Q: A lysine sits among the hydrophobic strand residues of this site. It belongs to the target, a peptidase S24/S26A/S26B/S26C domain-containing protein from Erythrobacteraceae: MIGYKIAMIRDKSMEPRLPKGSLVLFKSKVRPKRGDTVLALHPEIGKVVQRVTAVGRKGGVHLSAECKRGDEAQSVGRVEPADVLGVMVRRLV

The starting binder is a nanobody, numbered sequentially like the target: QVQLVESGGGLVQAGGSLRLSCAASGRPLSLYEVGWFRQAPGKERDIVAAIGSFFEEDYYADSVKGRFTISRDNAKNTVYLQMNSLKPEDTAVYYCNAESSPGNPTRPTESWGQGTQVTVSS

Predicted structure:
Amino acid sequence: MIGYKIAMIRDKSMEPRLPKGSLVLFKSKVRPKRGDTVLALHPEIGKVVQRVTAVGRKGGVHLSAECKRGDEAQSVGRVEPADVLGVMVRRLV
Amino acid sequence: QVQLVESGGGLVQAGGSLRLSCAASGRPLSLYEVGWFRQAPGKERDIVAAIGSFFEEDYYADSVKGRFTISRDNAKNTVYLQMNSLKPEDTAVYYCNAESSPGNPTRPTESWGQGTQVTVSS
């Protein structure tokens, strides 16, 4: 079943478009494309929300932050296909 | 893993009220992003309301703003949806959803209840 996930943005990596505190709706089991914002699981960081900058042949993605450089600005990098949890539908708040 | 049970649905006349409950067990709901979704027959499941942060108010779909109120009682590990001024178009199965919060490197978890039917007669 295609499902939905909600996640709150808890850092500044997607500012200004998705400020800290934003609540975002994601749709699971959708193939990510370059330019999409995704909810993903990083093995060391946990759940993250970042923008897809590249898609691999087997569905893995390369994720980058949108924020201007700062101490917290960290692109996640490559994420395996199984760890892409959902593709952004829209910002709820 | 968190288990969710919805209750409080039923048959009600237009203009009436119902309060839905989503009782959680296994883990505290405070560890989760929580929302209510609904699904009418033949339609996709869609979000109705979600608990906001300290920085943002709770979310409501435009079709329910001013009529529905989401709330959480951490002591009872329960989330509620107060539905006032009900309309026939609110007829649906209502589901609560809990999605584990970011910042935990263990496996992400999510849970859905089995749903509770709300039927609003005209």
């Amino acid at each position: 079943m295609i499902g939905y996930k909600i996640a709150m943005i808890r850092d500044k990596s997607m500012e200004p478009r998705l400020p800290k505190g934003s609540l975002v709706l994601f749709k699971s089991k959708v193939r990510p494309k370059r330019g999409d914002t995704v909810l993903a699981l990083h093995p060391e960081i946990g759940k993250v929300v970042q923008r897809v900058t590249a898609v691999g042949r087997k569905g893995g993605v390369h994720l980058s932050a949108e924020c201007k450089r700062g101490d917290e600005a960290q692109s996640v990098g490559r994420v395996e296909p199984a760890d892409v949890l959902g593709v952004m539908v829209r910002r709820l708040v | 893993q968190v288990q969710l049970v919805e209750s409080g649905g039923g048959l009600v006349q237009a203009g009436g009220s119902l309060r839905l409950s989503c009782a959680a067990s296994g883990r505290p709901l405070s560890l989760y992003e929580v929302g209510w979704f609904r699904q009418a027959p033949g339609k996709e499941r869609d979000i109705v309301a979600a608990i906001g942060s300290f920085f943002e108010e709770d979310y409501y779909a435009d079709s329910v703003k001013g009529r529905f109120t989401i709330s959480r009682d951490n002591a009872k590990n329960t989330v509620y949806l107060q539905m006032n001024s009900l309309k026939p178009e609110d007829t649906a199965v209502y589901y609560c959803n809990a999605e584990s919060s970011p910042g935990n490197p263990t496996r992400p978890t999510e849970s859905w209840g089995q749903g509770t039917q709300v039927t609003v007669s005209s």

What evidence is there to go on?

A: Structures and binding changes alike are computed predictions, not measurements. The starting nanobody, our first baseline, has no reliable pose.

Q: Is the nanobody's S100G/P102L/P108V design predicted to bind more strongly?

A: Yes, far more strongly, and it becomes the baseline. CDR3 now docks: L102 nestles against target A7, I9, K47, V48 and V49, G100's backbone hydrogen-bonds to K47, and V108 grazes it. Leucine plausibly suits this greasy patch, though the mutations share the credit.

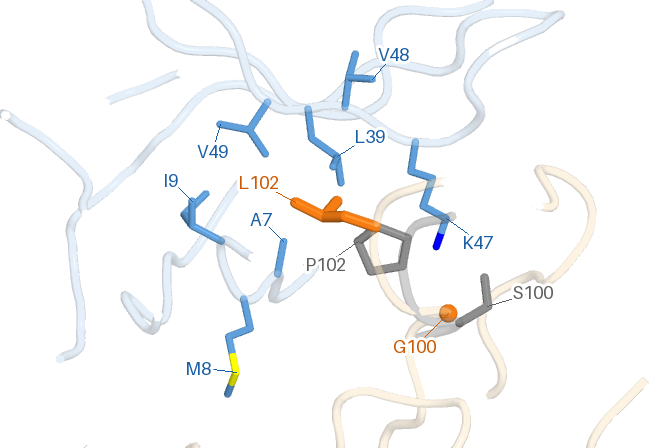
P102L and S100G near target A7, I9, K47, V48 and V49, with old side chains gray, new ones orange and target residues blue. These views use one predicted model apiece and draw its polar contacts as dashes; the text counts only contacts that most of the models share.

Q: Is E33I/L102R/G103L/T106W an improvement or a regression?

A: A predicted regression, with a shifted pose. R102 abandons the hydrophobic patch, probably a poor home for its charge. In CDR1, I33 keeps target I6 but loses M8 and the R10 salt bridge. L103 and W106 find packing, but position 103's backbone bond to target K47 goes.

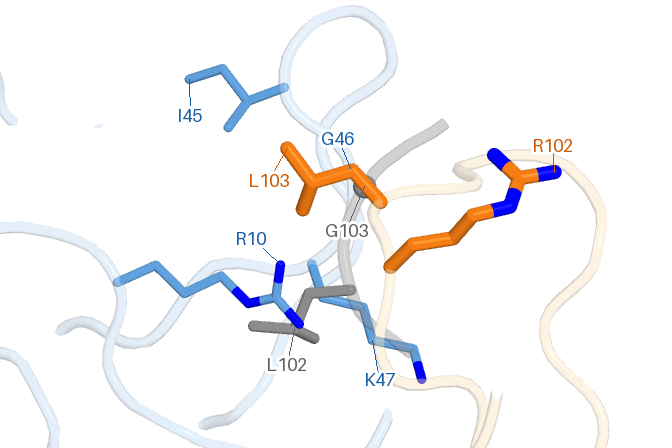
L102R and G103L near target R10, I45, G46 and K47, with the old binder laid onto the new pose.

Q: Does G103R/P105G damage binding?

A: It does; predicted binding suffers badly, and no reliable pose remains. In the baseline, G103 pairs backbones with target K47, while P105 makes no lasting contact. Changing both may reshape the loop, but neither can be blamed alone.

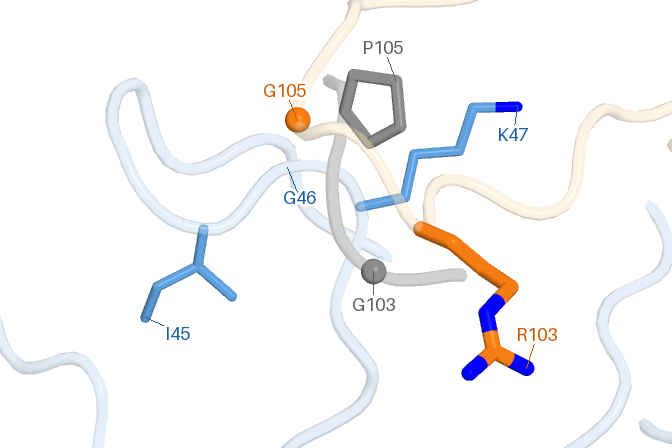
G103R and P105G laid onto the earlier pose, near target I45, G46 and K47.

Q: Does S53Y/E99D/G100Y bind more tightly or more loosely?

A: Far more loosely, by prediction, with no dependable pose. Before, CDR2's S53 rests on target M8, E99 forms salt bridges with target K5 and K47, and G100 bonds to K47. Aspartate may fall short of the lysines, or the tyrosines may crowd the interface.

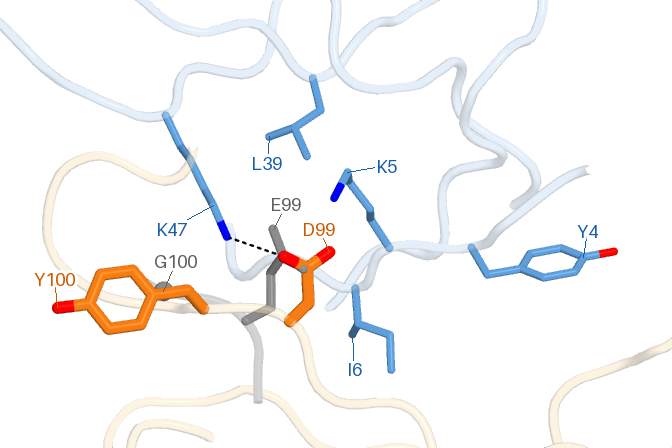
E99D and G100Y near target K5, I6 and K47.

Q: Would E33D/E57T/S101V/E110S strengthen the grip?

A: Yes, the predicted grip strengthens, making this the baseline. D33 trades the salt bridge with target R10 for a hydrogen bond to M8's backbone. T57 and V101 turn glancing contacts into packing on target V93 and R10, while S110 replaces a salt bridge to K5 with a hydrogen bond. Closer fit may outweigh the lost charge pairs.

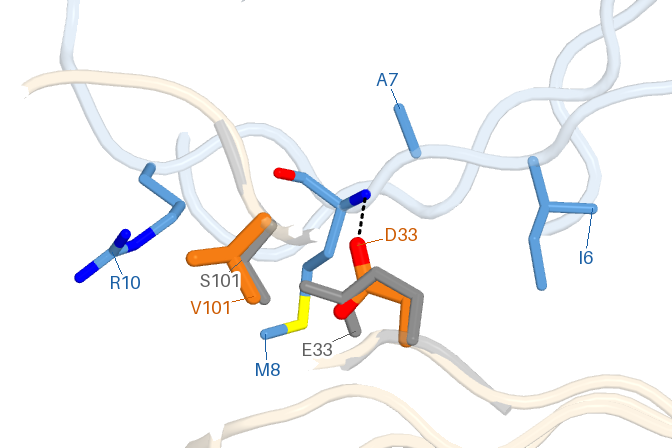
E33D and S101V beside target I6, M8 and R10.

Q: Would E99V/L102M/V108L leave binding unaffected?

A: No, predicted binding drops sharply and the pose moves. V99 cannot form salt bridges with the target's lysines, and M102 leaves the hydrophobic patch. L108 gains packing on target L39, L41, K47 and L85, apparently too little to compensate.

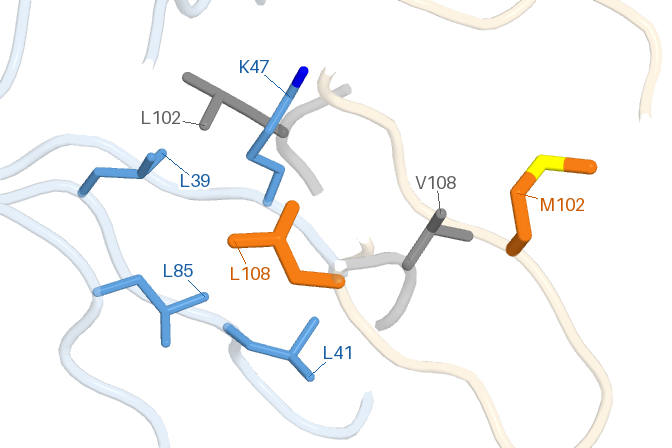
L102M and V108L near target L39, L41, K47 and L85, with the old binder laid onto the new pose.

Q: Is G103A predicted to bind more strongly?

A: No, much more weakly. The backbone bond to target K47 disappears, A103 only brushes I45 and G46, and neighboring L102 slips off target A7 and I9. The methyl group seems to disturb the loop while adding little contact.

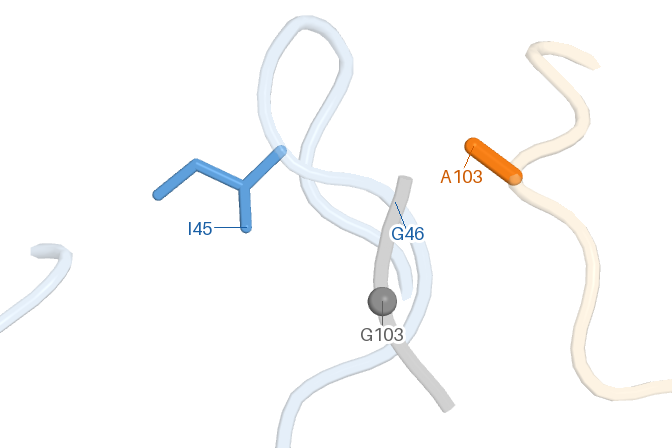
G103A near target I45 and G46, with the old binder laid onto the new pose.

Q: Is Y59T/E99D/T106Y a step forward or back?

A: A large predicted step back, leaving no trustworthy pose. In the baseline, CDR2's Y59 hydrogen-bonds to target R90 and lies on L92 and V93, a span threonine probably cannot cover. T106 has no lasting contact to lose. E99D again accompanies a collapse, though never alone.

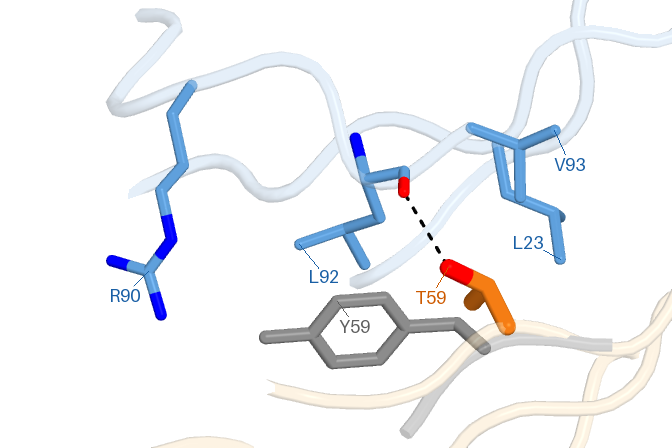
Y59T near target L23, R90, L92 and V93.

Q: Does D33V harm binding?

A: It does; predicted binding falls. V33 still touches target I6 but loses the packing on M8 and the hydrogen bond to its backbone. Valine's side chain cannot accept that bond, suggesting this position needs a polar group.

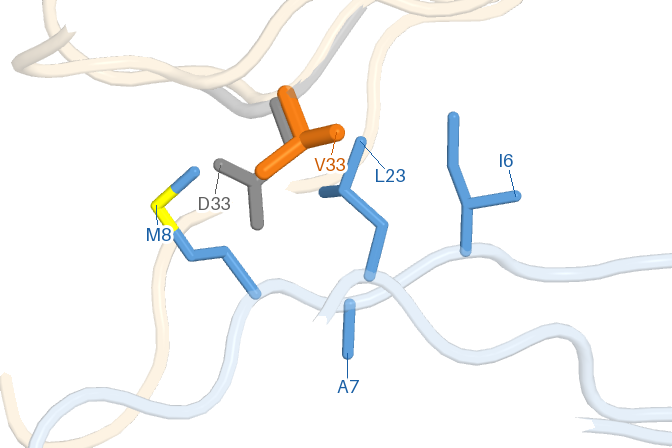
D33V beside target I6, A7 and M8.

Q: Does G103R alone tighten or loosen binding?

A: It tightens predicted binding and becomes the baseline. R103 keeps the backbone bond to target K47, packs against I45 and V48, and forms a salt bridge with D11. Unlike alanine, arginine can reach that acid. Its earlier failure may reflect P105G or the older baseline.

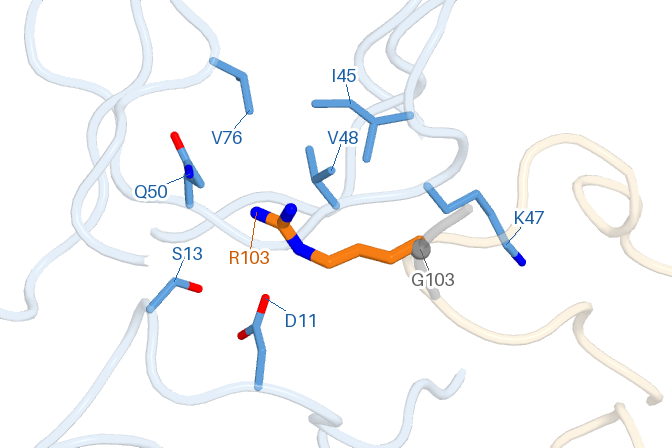
G103R among target D11, I45, K47 and V48.

Q: Would S53G/F55S firm up the grip?

A: No, predicted binding stays roughly level, so the baseline stands. G53 swaps a light touch on target M8 for a backbone hydrogen bond to R10. S55 keeps M8 but loses G21, and binder F54 leaves M8. Gains and losses may cancel.

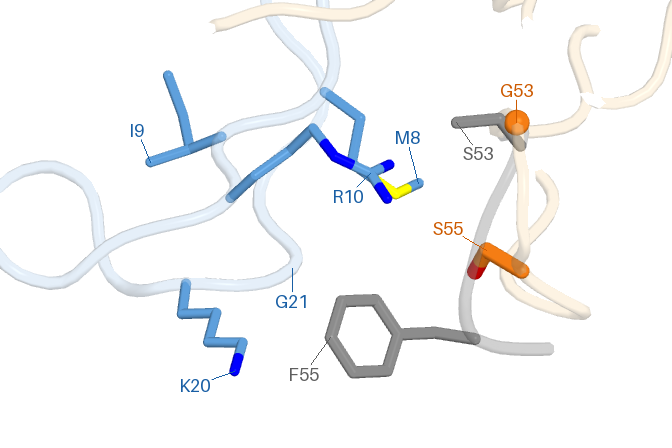
F55S and S53G near target M8, R10 and G21.

Q: Is binding indifferent to N97G?

A: No, predicted binding drops steeply. N97 merely grazes target I6, so losing that contact explains little. However, binder D33 also loses packing on target M8, and R103 on D11. The asparagine may support the loops, which glycine could loosen.

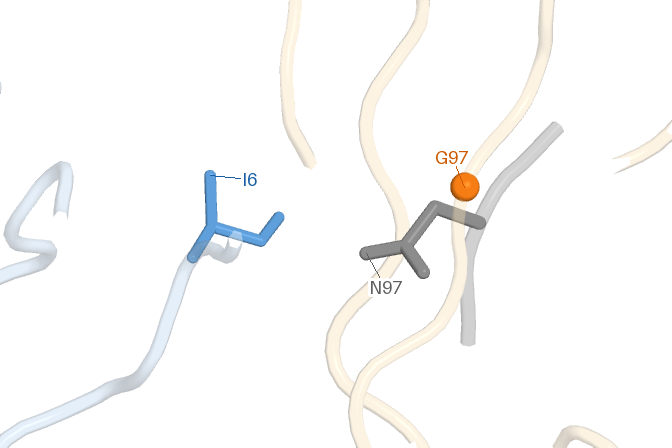
N97G near target I6.

Q: Is D58T expected to bind more strongly?

A: No, it appears comparable, and the baseline stays. Either residue only skims target V93, so this CDR2 charge seems to matter little.

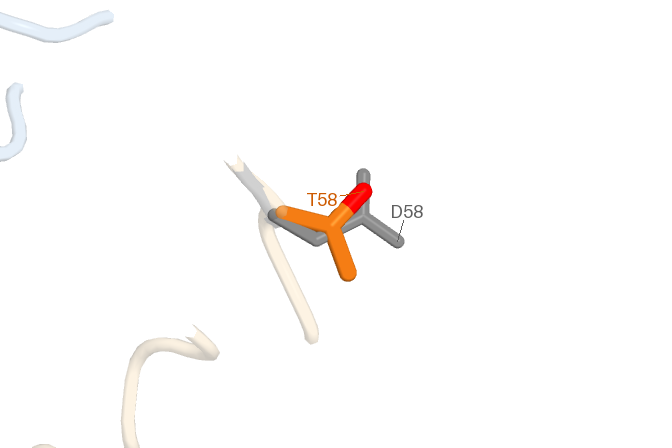
D58T, with no target residue close enough to be drawn.

Q: Is S53G/F55S/P105G an improvement or a regression?

A: A large predicted regression. Since S53G/F55S is neutral on this baseline, P105G is implicated. P105 packs on target I45; G105 instead bonds to the backbone of target E44. Despite new salt bridges elsewhere, proline's packing and stiffness seem more valuable.

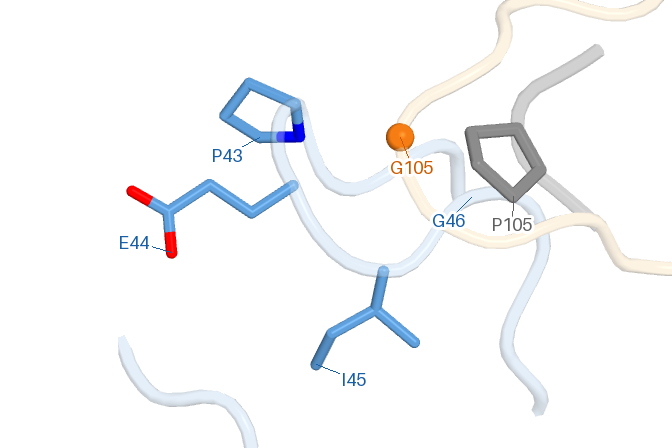
P105G near target P43, E44, I45 and G46.

Q: Does S53G/P105G/T109E hurt binding?

A: It does, severely, in the prediction. G105 gives up target I45 and only brushes P43, while L102 loses target A7 and I9. G53 just grazes target R10, and E109, like the threonine, hardly touches K47. A slackened CDR3 is again plausible.

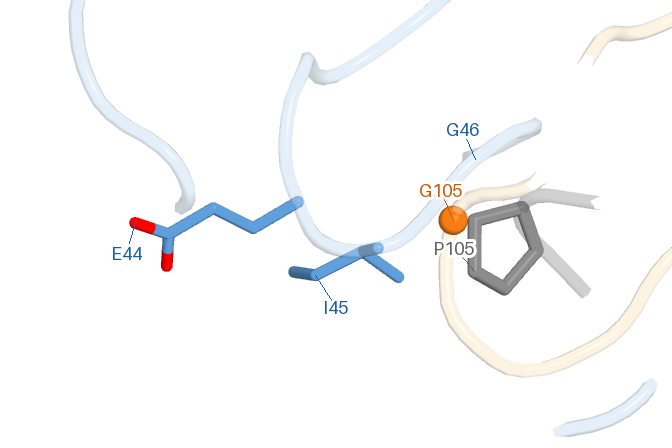
P105G beside target E44, I45 and G46.

Q: Does D33V/N97R bind more tightly or more loosely?

A: Much more loosely, with no credible predicted pose. Valine removes D33's bond to target M8, a mutation already costly alone. R97 adds bulk and charge where asparagine only skims target I6, which may compound the damage.

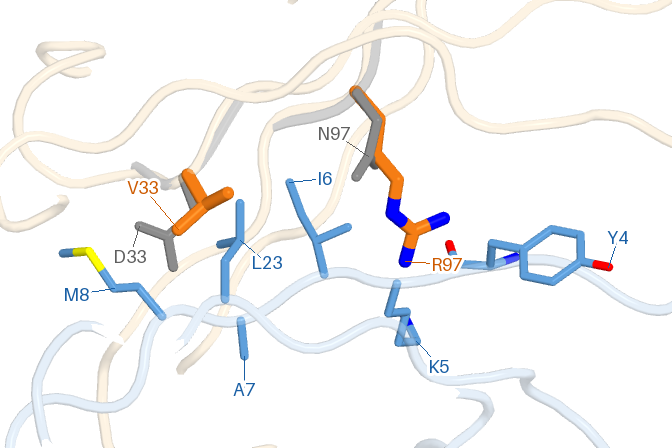
D33V and N97R laid onto the earlier pose, near target K5, I6 and M8.

Q: Would F54G/R107I strengthen the grip?

A: Yes, predicted binding improves, and both mutations are kept. G54 gives up packing on target M8 and R10, while I107, like the arginine, only grazes K47. Target R10 gains a salt bridge with D33 and a hydrogen bond to S53's backbone, though it loses one to L102's. Removing the ring may let R10 settle, but neither mutation is tested alone.

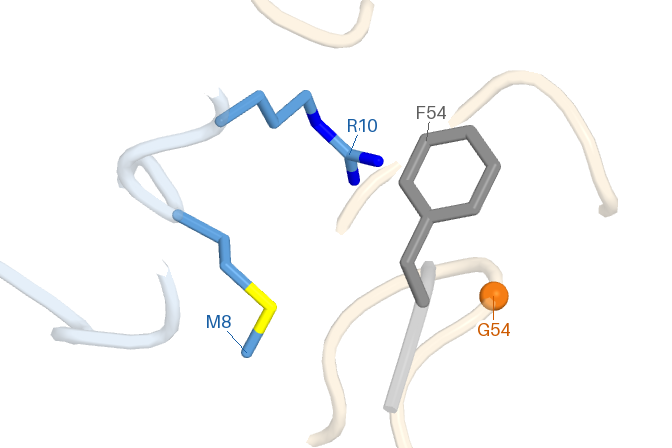
F54G near target M8 and R10.

Q: Which design is best overall?

A: This last one, predicted to bind far better than the start, with a confident interface. It carries E33D/F54G/E57T/S100G/S101V/P102L/G103R/R107I/P108V/E110S: QVQLVESGGGLVQAGGSLRLSCAASGRPLSLYDVGWFRQAPGKERDIVAAIGSGFETDYYADSVKGRFTISRDNAKNTVYLQMNSLKPEDTAVYYCNAEGVLRNPTIVTSSWGQGTQVTVSS

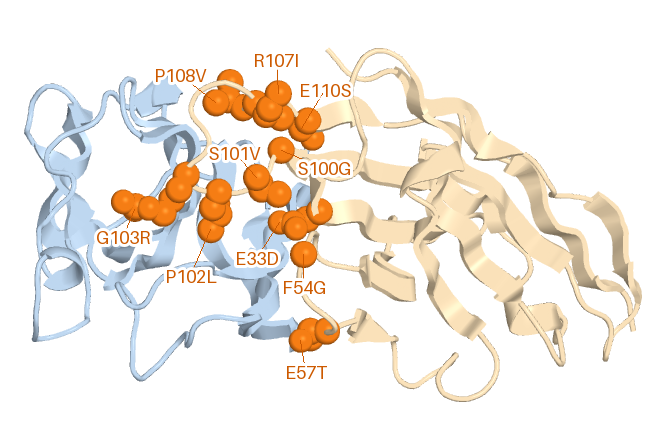
The final complex, with the target pale blue, the binder pale orange and side chains that differ from the start as orange spheres.

Q: What does this target want from a binder?

A: The predictions favor a CDR3 built around target K47. Binder G100 and R103 hydrogen-bond to it through their backbones, E99 pairs with both it and target K5, and L102 fills the hydrophobic patch beside it. Arginine at 103 reaches target D11, and proline at 105 rests on I45.

Outside CDR3, they favor aspartate at 33 for target R10 and the M8 backbone. Binder T57 and Y59, with framework F37 and I47, cover target Y4, L25, L92 and V93. Positions 53, 55 and 58 look more forgiving.

The clearest changes to avoid are valine at 33, glycine at 97 or 105, and alanine at 103. Replacing E99 or L102 also accompanies predicted losses every time, although always alongside other mutations.